# Nanobody design against a Dorea acyl carrier-related protein

The target is the peptide maturation system acyl carrier-related protein from Dorea.

Target sequence: MEIEKKLEDIFRYVGIDFGVNEKLRGENLLGIKIGLKARDLLIIYLKIEKMFKIKIPEKAIVNGEFNTYWSILNIIKNEKGIK

Starting nanobody, numbered sequentially along the chain: QVQLQESGGGLVAAGGSLRLSCAASGNTPFLHLMGWYRQAPGKERELVASIALWVFTSYADSVKGRFTISRDNAKNTVYLAMASLKPEDTAVYYCAAFDPRLVSLDDLDGITYNYWGQGTQVTVSS

This is the structural model for those sequences.
Amino acid sequence: MEIEKKLEDIFRYVGIDFGVNEKLRGENLLGIKIGLKARDLLIIYLKIEKMFKIKIPEKAIVNGEFNTYWSILNIIKNEKGIK
Amino acid sequence: QVQLQESGGGLVAAGGSLRLSCAASGNTPFLHLMGWYRQAPGKERELVASIALWVFTSYADSVKGRFTISRDNAKNTVYLAMASLKPEDTAVYYCAAFDPRLVSLDDLDGITYNYWGQGTQVTVSS
């Protein structure tokens, strides 16, 4: 809950409100329905590392796990040691 | 300080191909965003392509399908493969990079590229 709220705030910073449209949480961030750009993903990445005091593994990004609200939430939970 | 050096420009016939390279040197950490800009005479500098976080690319609509940005992290080098070149692609091409450690994340409207190369001329003859 606390992590989800903070992550939603980060996405609101780049113009996406997952509280209003929950169906978008599974959509690819760079896809047509959300339409974020590479720069937006960099912003999200940097804010996550600062907010949650974690380092997102290069492997997670290269393997395609940094691409939806849900997959990013899983990365955060994994790095914080939360099931 | 980071220095960016472009290479690979030149004169090419319409329909041809070029591959631009941009090597980063100096005391360079991983550069989270690198990109290519171009400026034709009398026009504003415009974004052509960018690559963030190893894998995330974006392109200007005018070059989609013809240009490909890529990166060799081991060499701190970014490339722009240009195909199906048109006379309107004629411009000076600039490499740029952003290091987020040089700016405050509280002012992301101020995020701009921190480093720029000197430019390399691309001329496409009709």

Every structure and binding outcome here is predicted by computation; none is measured.

## Round 1: L53F+D106Y

With L53F+D106Y, predicted binding deteriorates relative to the starting design. Beforehand, the binder's L53 (CDR2) rests against target L42 and Y45, and its D106 (CDR3) forms a salt bridge with target K50. The variant cannot be placed reliably on the target. Phenylalanine may crowd its site and tyrosine cannot supply the charge, but the effects are not separable.

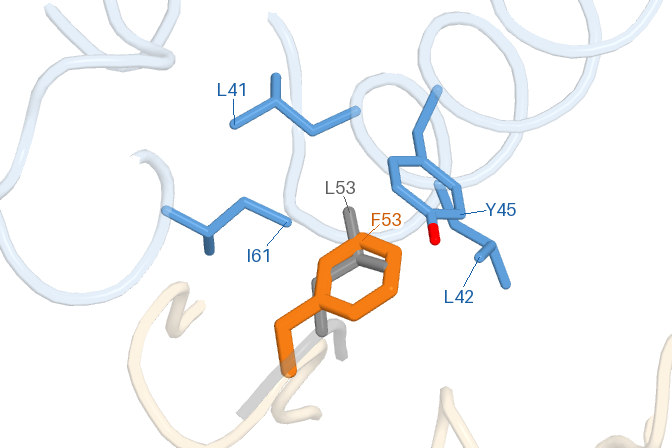
L53F near target L41, L42, Y45 and I61, with the old side chain gray, the new one orange and target residues blue. Only one of the repeated predictions is pictured each time, with dashes for its possible hydrogen bonds; the text goes by what most predictions agree on, which may be fewer bonds.

## Round 2: L108E

Against the working design, still the starting sequence, L108E is predicted to leave binding about unchanged. In CDR3, L108 contacts target I43 and hydrogen-bonds through its backbone to target R39. Glutamate only grazes target Y13. Binder I111 gains target L42 while binder L105 leaves target K50, so the loop may be adjusting around the loss. The substitution is not kept.

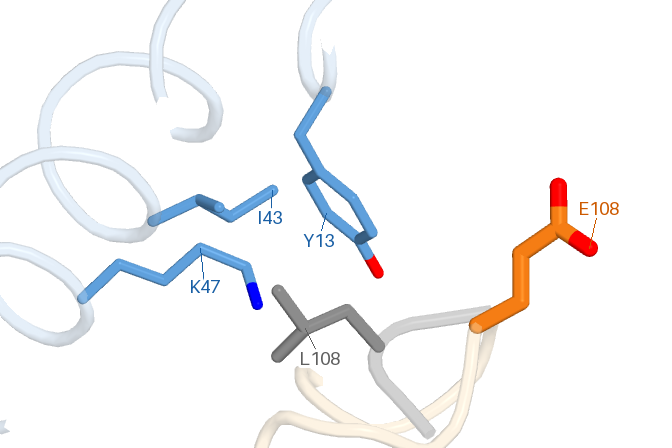
L108E with target Y13, I43 and K47.

## Round 3: H32Y+L108I

For the binder carrying H32Y+L108I, modelled association is favored over the working design. In CDR1, tyrosine keeps histidine's contacts with target L42 and Y45 and extends to L46. I108 retains target I43 and adds Y13, although binder L105 slips off target K50. Wider coverage of hydrophobic surface is a plausible reason, with neither substitution isolated. Both enter the working design.

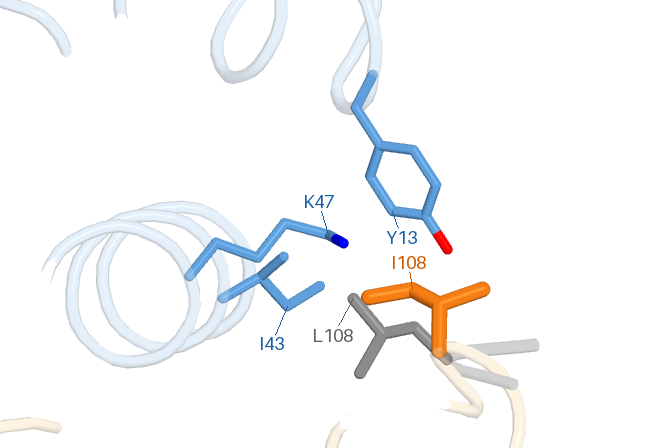
L108I with target Y13, I43 and K47.

## Round 4: L33R+S58N

Where L33R+S58N is made, predicted affinity slips. The binder's L33 (CDR1) lies against target R39 and L42; arginine keeps L42 but brings a positive charge close to R39. In CDR2, S58 touches target K37 and hydrogen-bonds to the A38 backbone, whereas asparagine makes no lasting contact. Binder A52 also loses target A38. Repulsion and the loosened CDR2 could both contribute, and the pair is dropped.

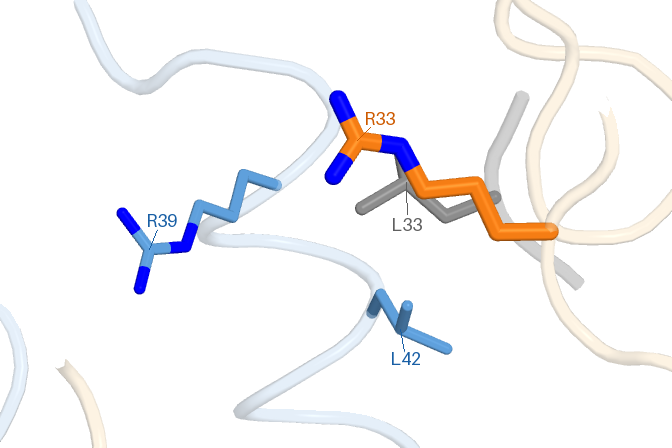
L33R with target R39 and L42.

## Round 5: F56T+F98L

Next is F56T+F98L, which badly hurts predicted binding. The binder's F56 (CDR2) sits among target L30, A38, L41, I61 and F66. Threonine, smaller and more polar, no longer reaches I61 or F66. In CDR3, leucine at 98 only brushes target L42, which phenylalanine contacts well. Both substitutions thin the hydrophobic interface, a likely cause of the decline, and neither is kept.

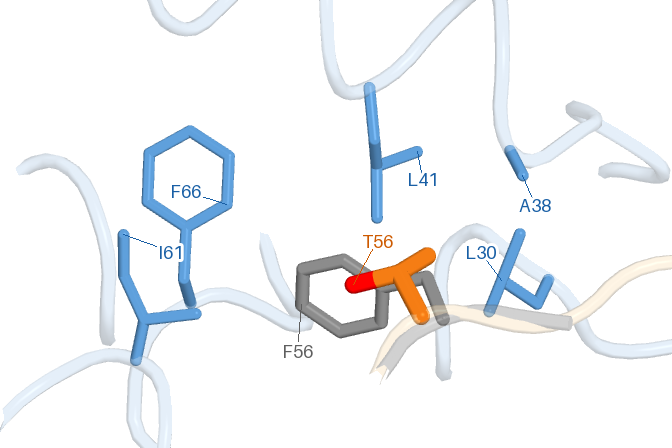
F56T with target L30, A38, L41, I61 and F66.

## Round 6: S58Q+F98L

With S58Q+F98L, computed binding stays about level with the working design. Q58 keeps target K37 but lacks serine's hydrogen bond to A38, and L98 again skims target L42. Binder L105 gains target K47 and K50, perhaps compensating. Since F98L is tolerated here, F56T becomes the likelier culprit in round 5. The working design stands.

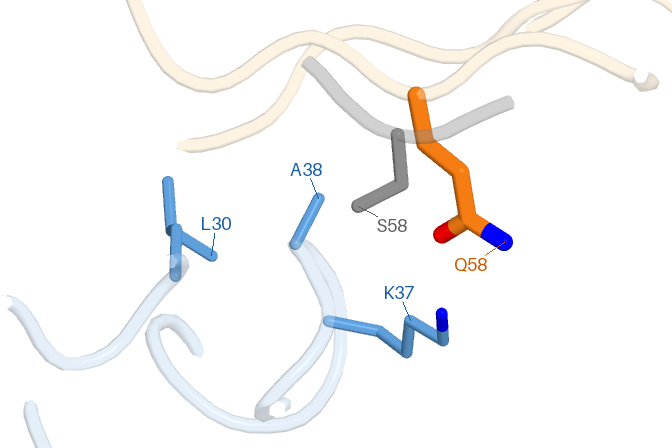
S58Q with target L30, K37 and A38.

## Round 7: W54G+L105D

Against the working design, W54G+L105D is predicted to give a comparable binder. Glycine gives up the contacts of W54 (CDR2) with target E58, I61 and V62, including a hydrogen bond to E58. At binder position 105, aspartate trades leucine's contact with target L46 for a salt bridge to K50. CDR1 also shifts: its F30 and L31 reach target E58 and Y45, while its Y32 and L33 leave L42. Gains and losses may cancel, and the pair is not adopted.

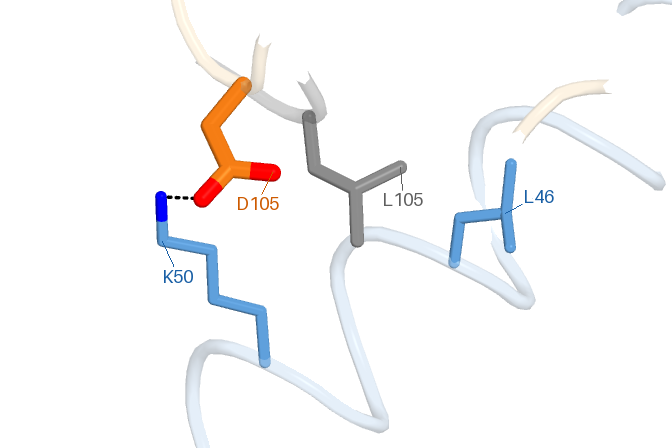
L105D with target L46 and K50.

## Round 8: Y32S+W54N

For the binder carrying Y32S+W54N, predicted association is on par with the working design. S32 keeps target L42 but loses Y45 and L46, N54 has no persistent partner, and binder V55 moves from target V62 to I61. The contacts do not explain why removing both rings costs so little. W54 again looks dispensable, though the working design stays as it is.

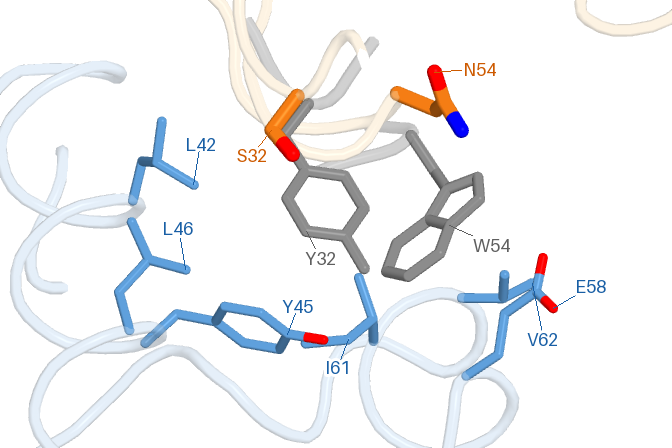
W54N and Y32S with target L42, Y45, L46, E58, I61 and V62.

## Round 9: F56L

Where F56L is made, predicted affinity climbs. Leucine holds target L41 and I61 while giving up phenylalanine's contacts with L30, A38 and F66, and neighboring binder V55 gains I61. The gain comes despite a smaller footprint at 56, so a compact hydrophobic side chain may let CDR2 seat more comfortably. F56L is carried forward.

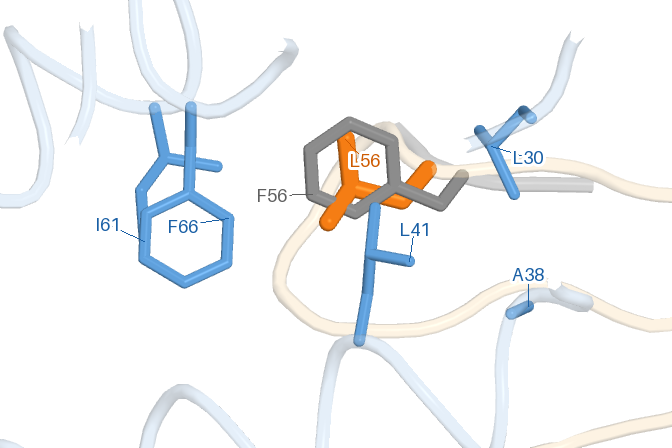
F56L with target L30, A38, L41, I61 and F66.

## Round 10: A52G

Now consider A52G, which sharply weakens predicted binding. The methyl group of the binder's A52 (CDR2) rests on target A38, and without it no dependable binding pose emerges. Glycine may both leave a gap and make the loop more flexible, so even this small side chain appears important. Alanine stays.

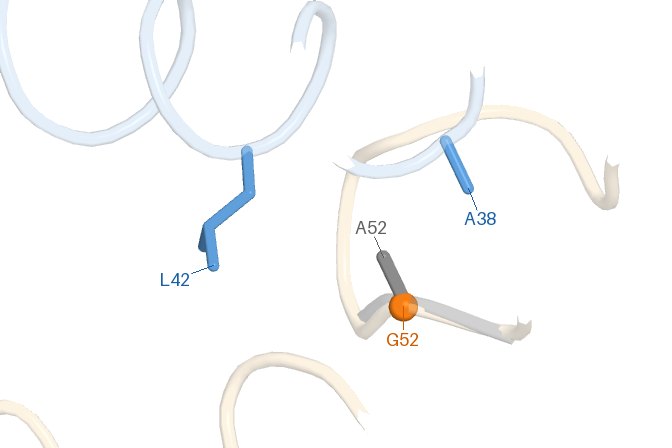
A52G laid onto the earlier design's pose, with target A38 and L42.

## Round 11: L56W+S58W

With L56W+S58W, modelled binding deteriorates steeply. W56 keeps leucine's partners, target L41 and I61, and spreads to L30, A38, L42, Y45 and F66. W58 touches target K37 but loses the hydrogen bond to A38. CDR3 gains a salt bridge from D106 to target K47 and a backbone hydrogen bond from D107 to target Y13. These additions do not account for the result; the bulky rings may strain the fit. Both are discarded.

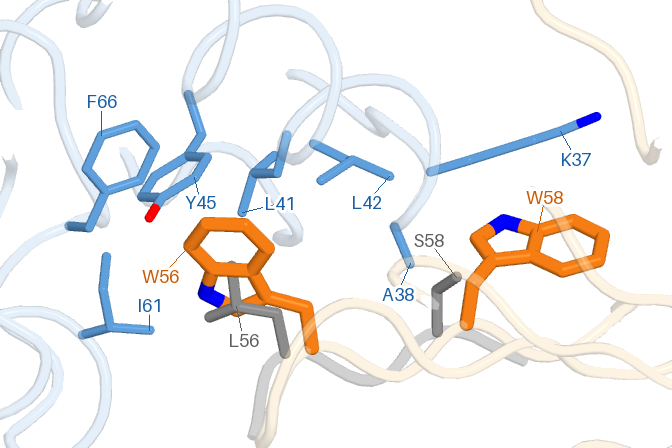
L56W and S58W with target K37, A38, L41, L42, Y45, I61 and F66.

## Round 12: S58E

Against the working design, S58E is predicted to make a poorer binder. Glutamate touches target K37 without forming a salt bridge, and it cannot donate serine's hydrogen bond to the A38 backbone. Binder L56 also loses target I61, and binder I108 loses target Y13 and R39. Because Q58 was tolerated in round 6 without that hydrogen bond, the wider disturbance may matter too. Serine remains.

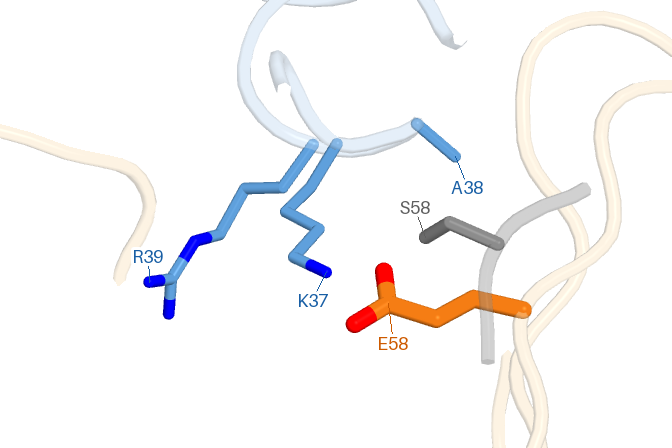
S58E with target K37, A38 and R39.

## Round 13: L56E

For the binder carrying L56E, predicted association is strongly disfavored relative to the working design. Leucine's contacts with target L41 and I61 give way to a complex that cannot be modelled with confidence. Burying a carboxylate among hydrophobic residues probably costs too much, since it sheds water without gaining a charged partner. Leucine is retained.

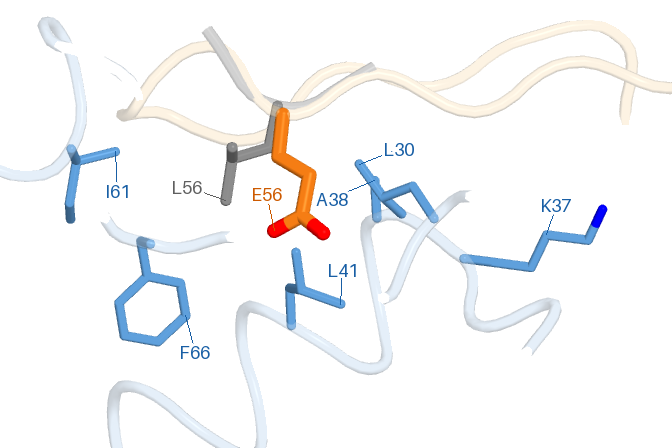
L56E laid onto the earlier design's pose, with target L30, K37, A38, L41, I61 and F66.

## Round 14: S58T+P100S

Where S58T+P100S is made, computed affinity falls. Threonine preserves both the contact with target K37 and the hydrogen bond to A38. In CDR3, P100 lies against target L46, but serine finds no stable partner. Binder L56 also loses target I61. Keeping the hydrogen bond is evidently not enough, and the pair is set aside.

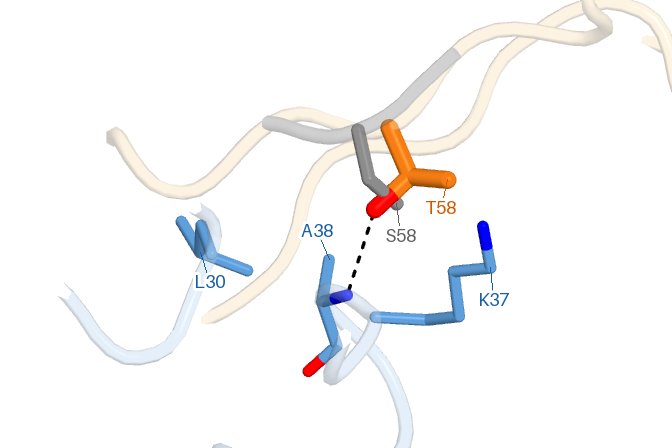
S58T with target L30, K37 and A38.

## Round 15: P100S

Taken alone, P100S makes no appreciable difference to predicted binding. This time serine maintains proline's contact with target L46. Binder L56 exchanges target I61 for L30, and binder I111 gains side-chain contact with target R39. The decline in round 14 therefore seems to come from S58T or from the combination. The working design is unchanged.

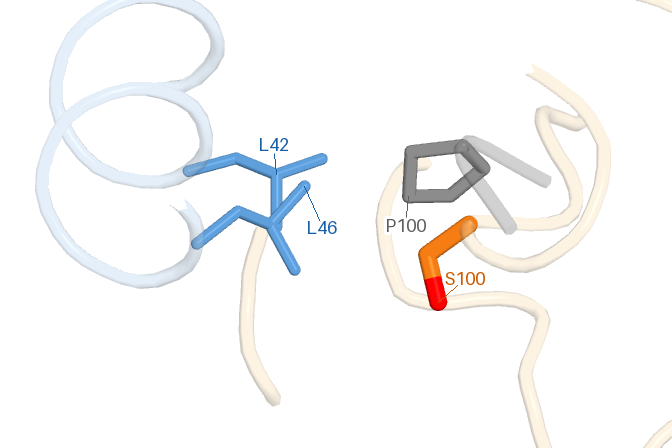
P100S with target L42 and L46.

## Round 16: P100R+G110R

With P100R+G110R, predicted binding improves over the working design. R100 keeps the contact with target L46, plausibly through its aliphatic stem. R110, also in CDR3, stays clear of the target just as glycine does, and binder I108 loses a backbone hydrogen bond to target Y13. No new salt bridge appears, so the contacts leave the gain unexplained, and neither arginine can be credited alone. Both are kept.

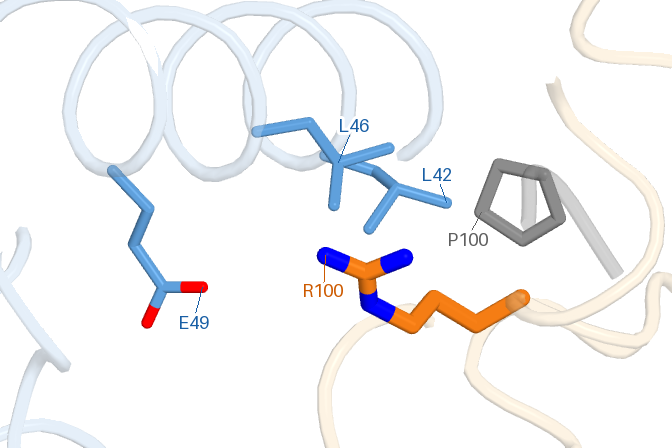
P100R with target L42, L46 and E49.

## The final design

The best design carries H32Y+F56L+P100R+L108I+G110R. It is predicted to bind far better than the start, with a confidently modelled interface.

Final sequence: QVQLQESGGGLVAAGGSLRLSCAASGNTPFLYLMGWYRQAPGKERELVASIALWVLTSYADSVKGRFTISRDNAKNTVYLAMASLKPEDTAVYYCAAFDRRLVSLDDIDRITYNYWGQGTQVTVSS

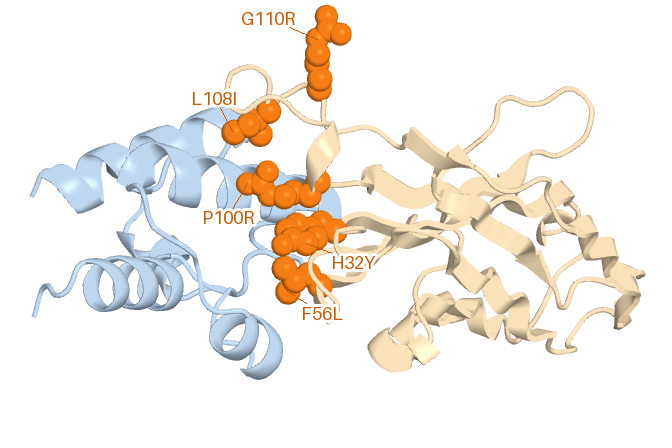
The whole final complex, with the target pale blue, the binder pale orange and side chains that differ from the start as orange spheres.

## What the target wants

The predictions favor hydrophobic coverage of the target's helical surface around L41, L42, I43, Y45, L46 and I61. Binder CDR2 is the most sensitive part tested. It does best with alanine at 52 against target A38, a medium-sized hydrophobic residue at 56 (leucine over phenylalanine) against target L41, and serine at 58 beside the A38 backbone. Binder Y32, L33, L53, F98 and I111 surround target L42, while binder I108 covers target I43 and binder D106 pairs with target K50.

Binder positions 32, 54, 98, 100, 105 and 108 tolerate some change, so a contact is not necessarily a requirement. The arginines at 100 and 110 are favored as a pair.

The predictions argue against glycine at binder position 52 and glutamate at 56 or 58. Evidence from paired substitutions also cautions against threonine or tryptophan at 56 and 58, a positive charge at 33 facing target R39, and aromatics at both 53 and 106. On this surface, a close fit appears to matter more than a larger footprint.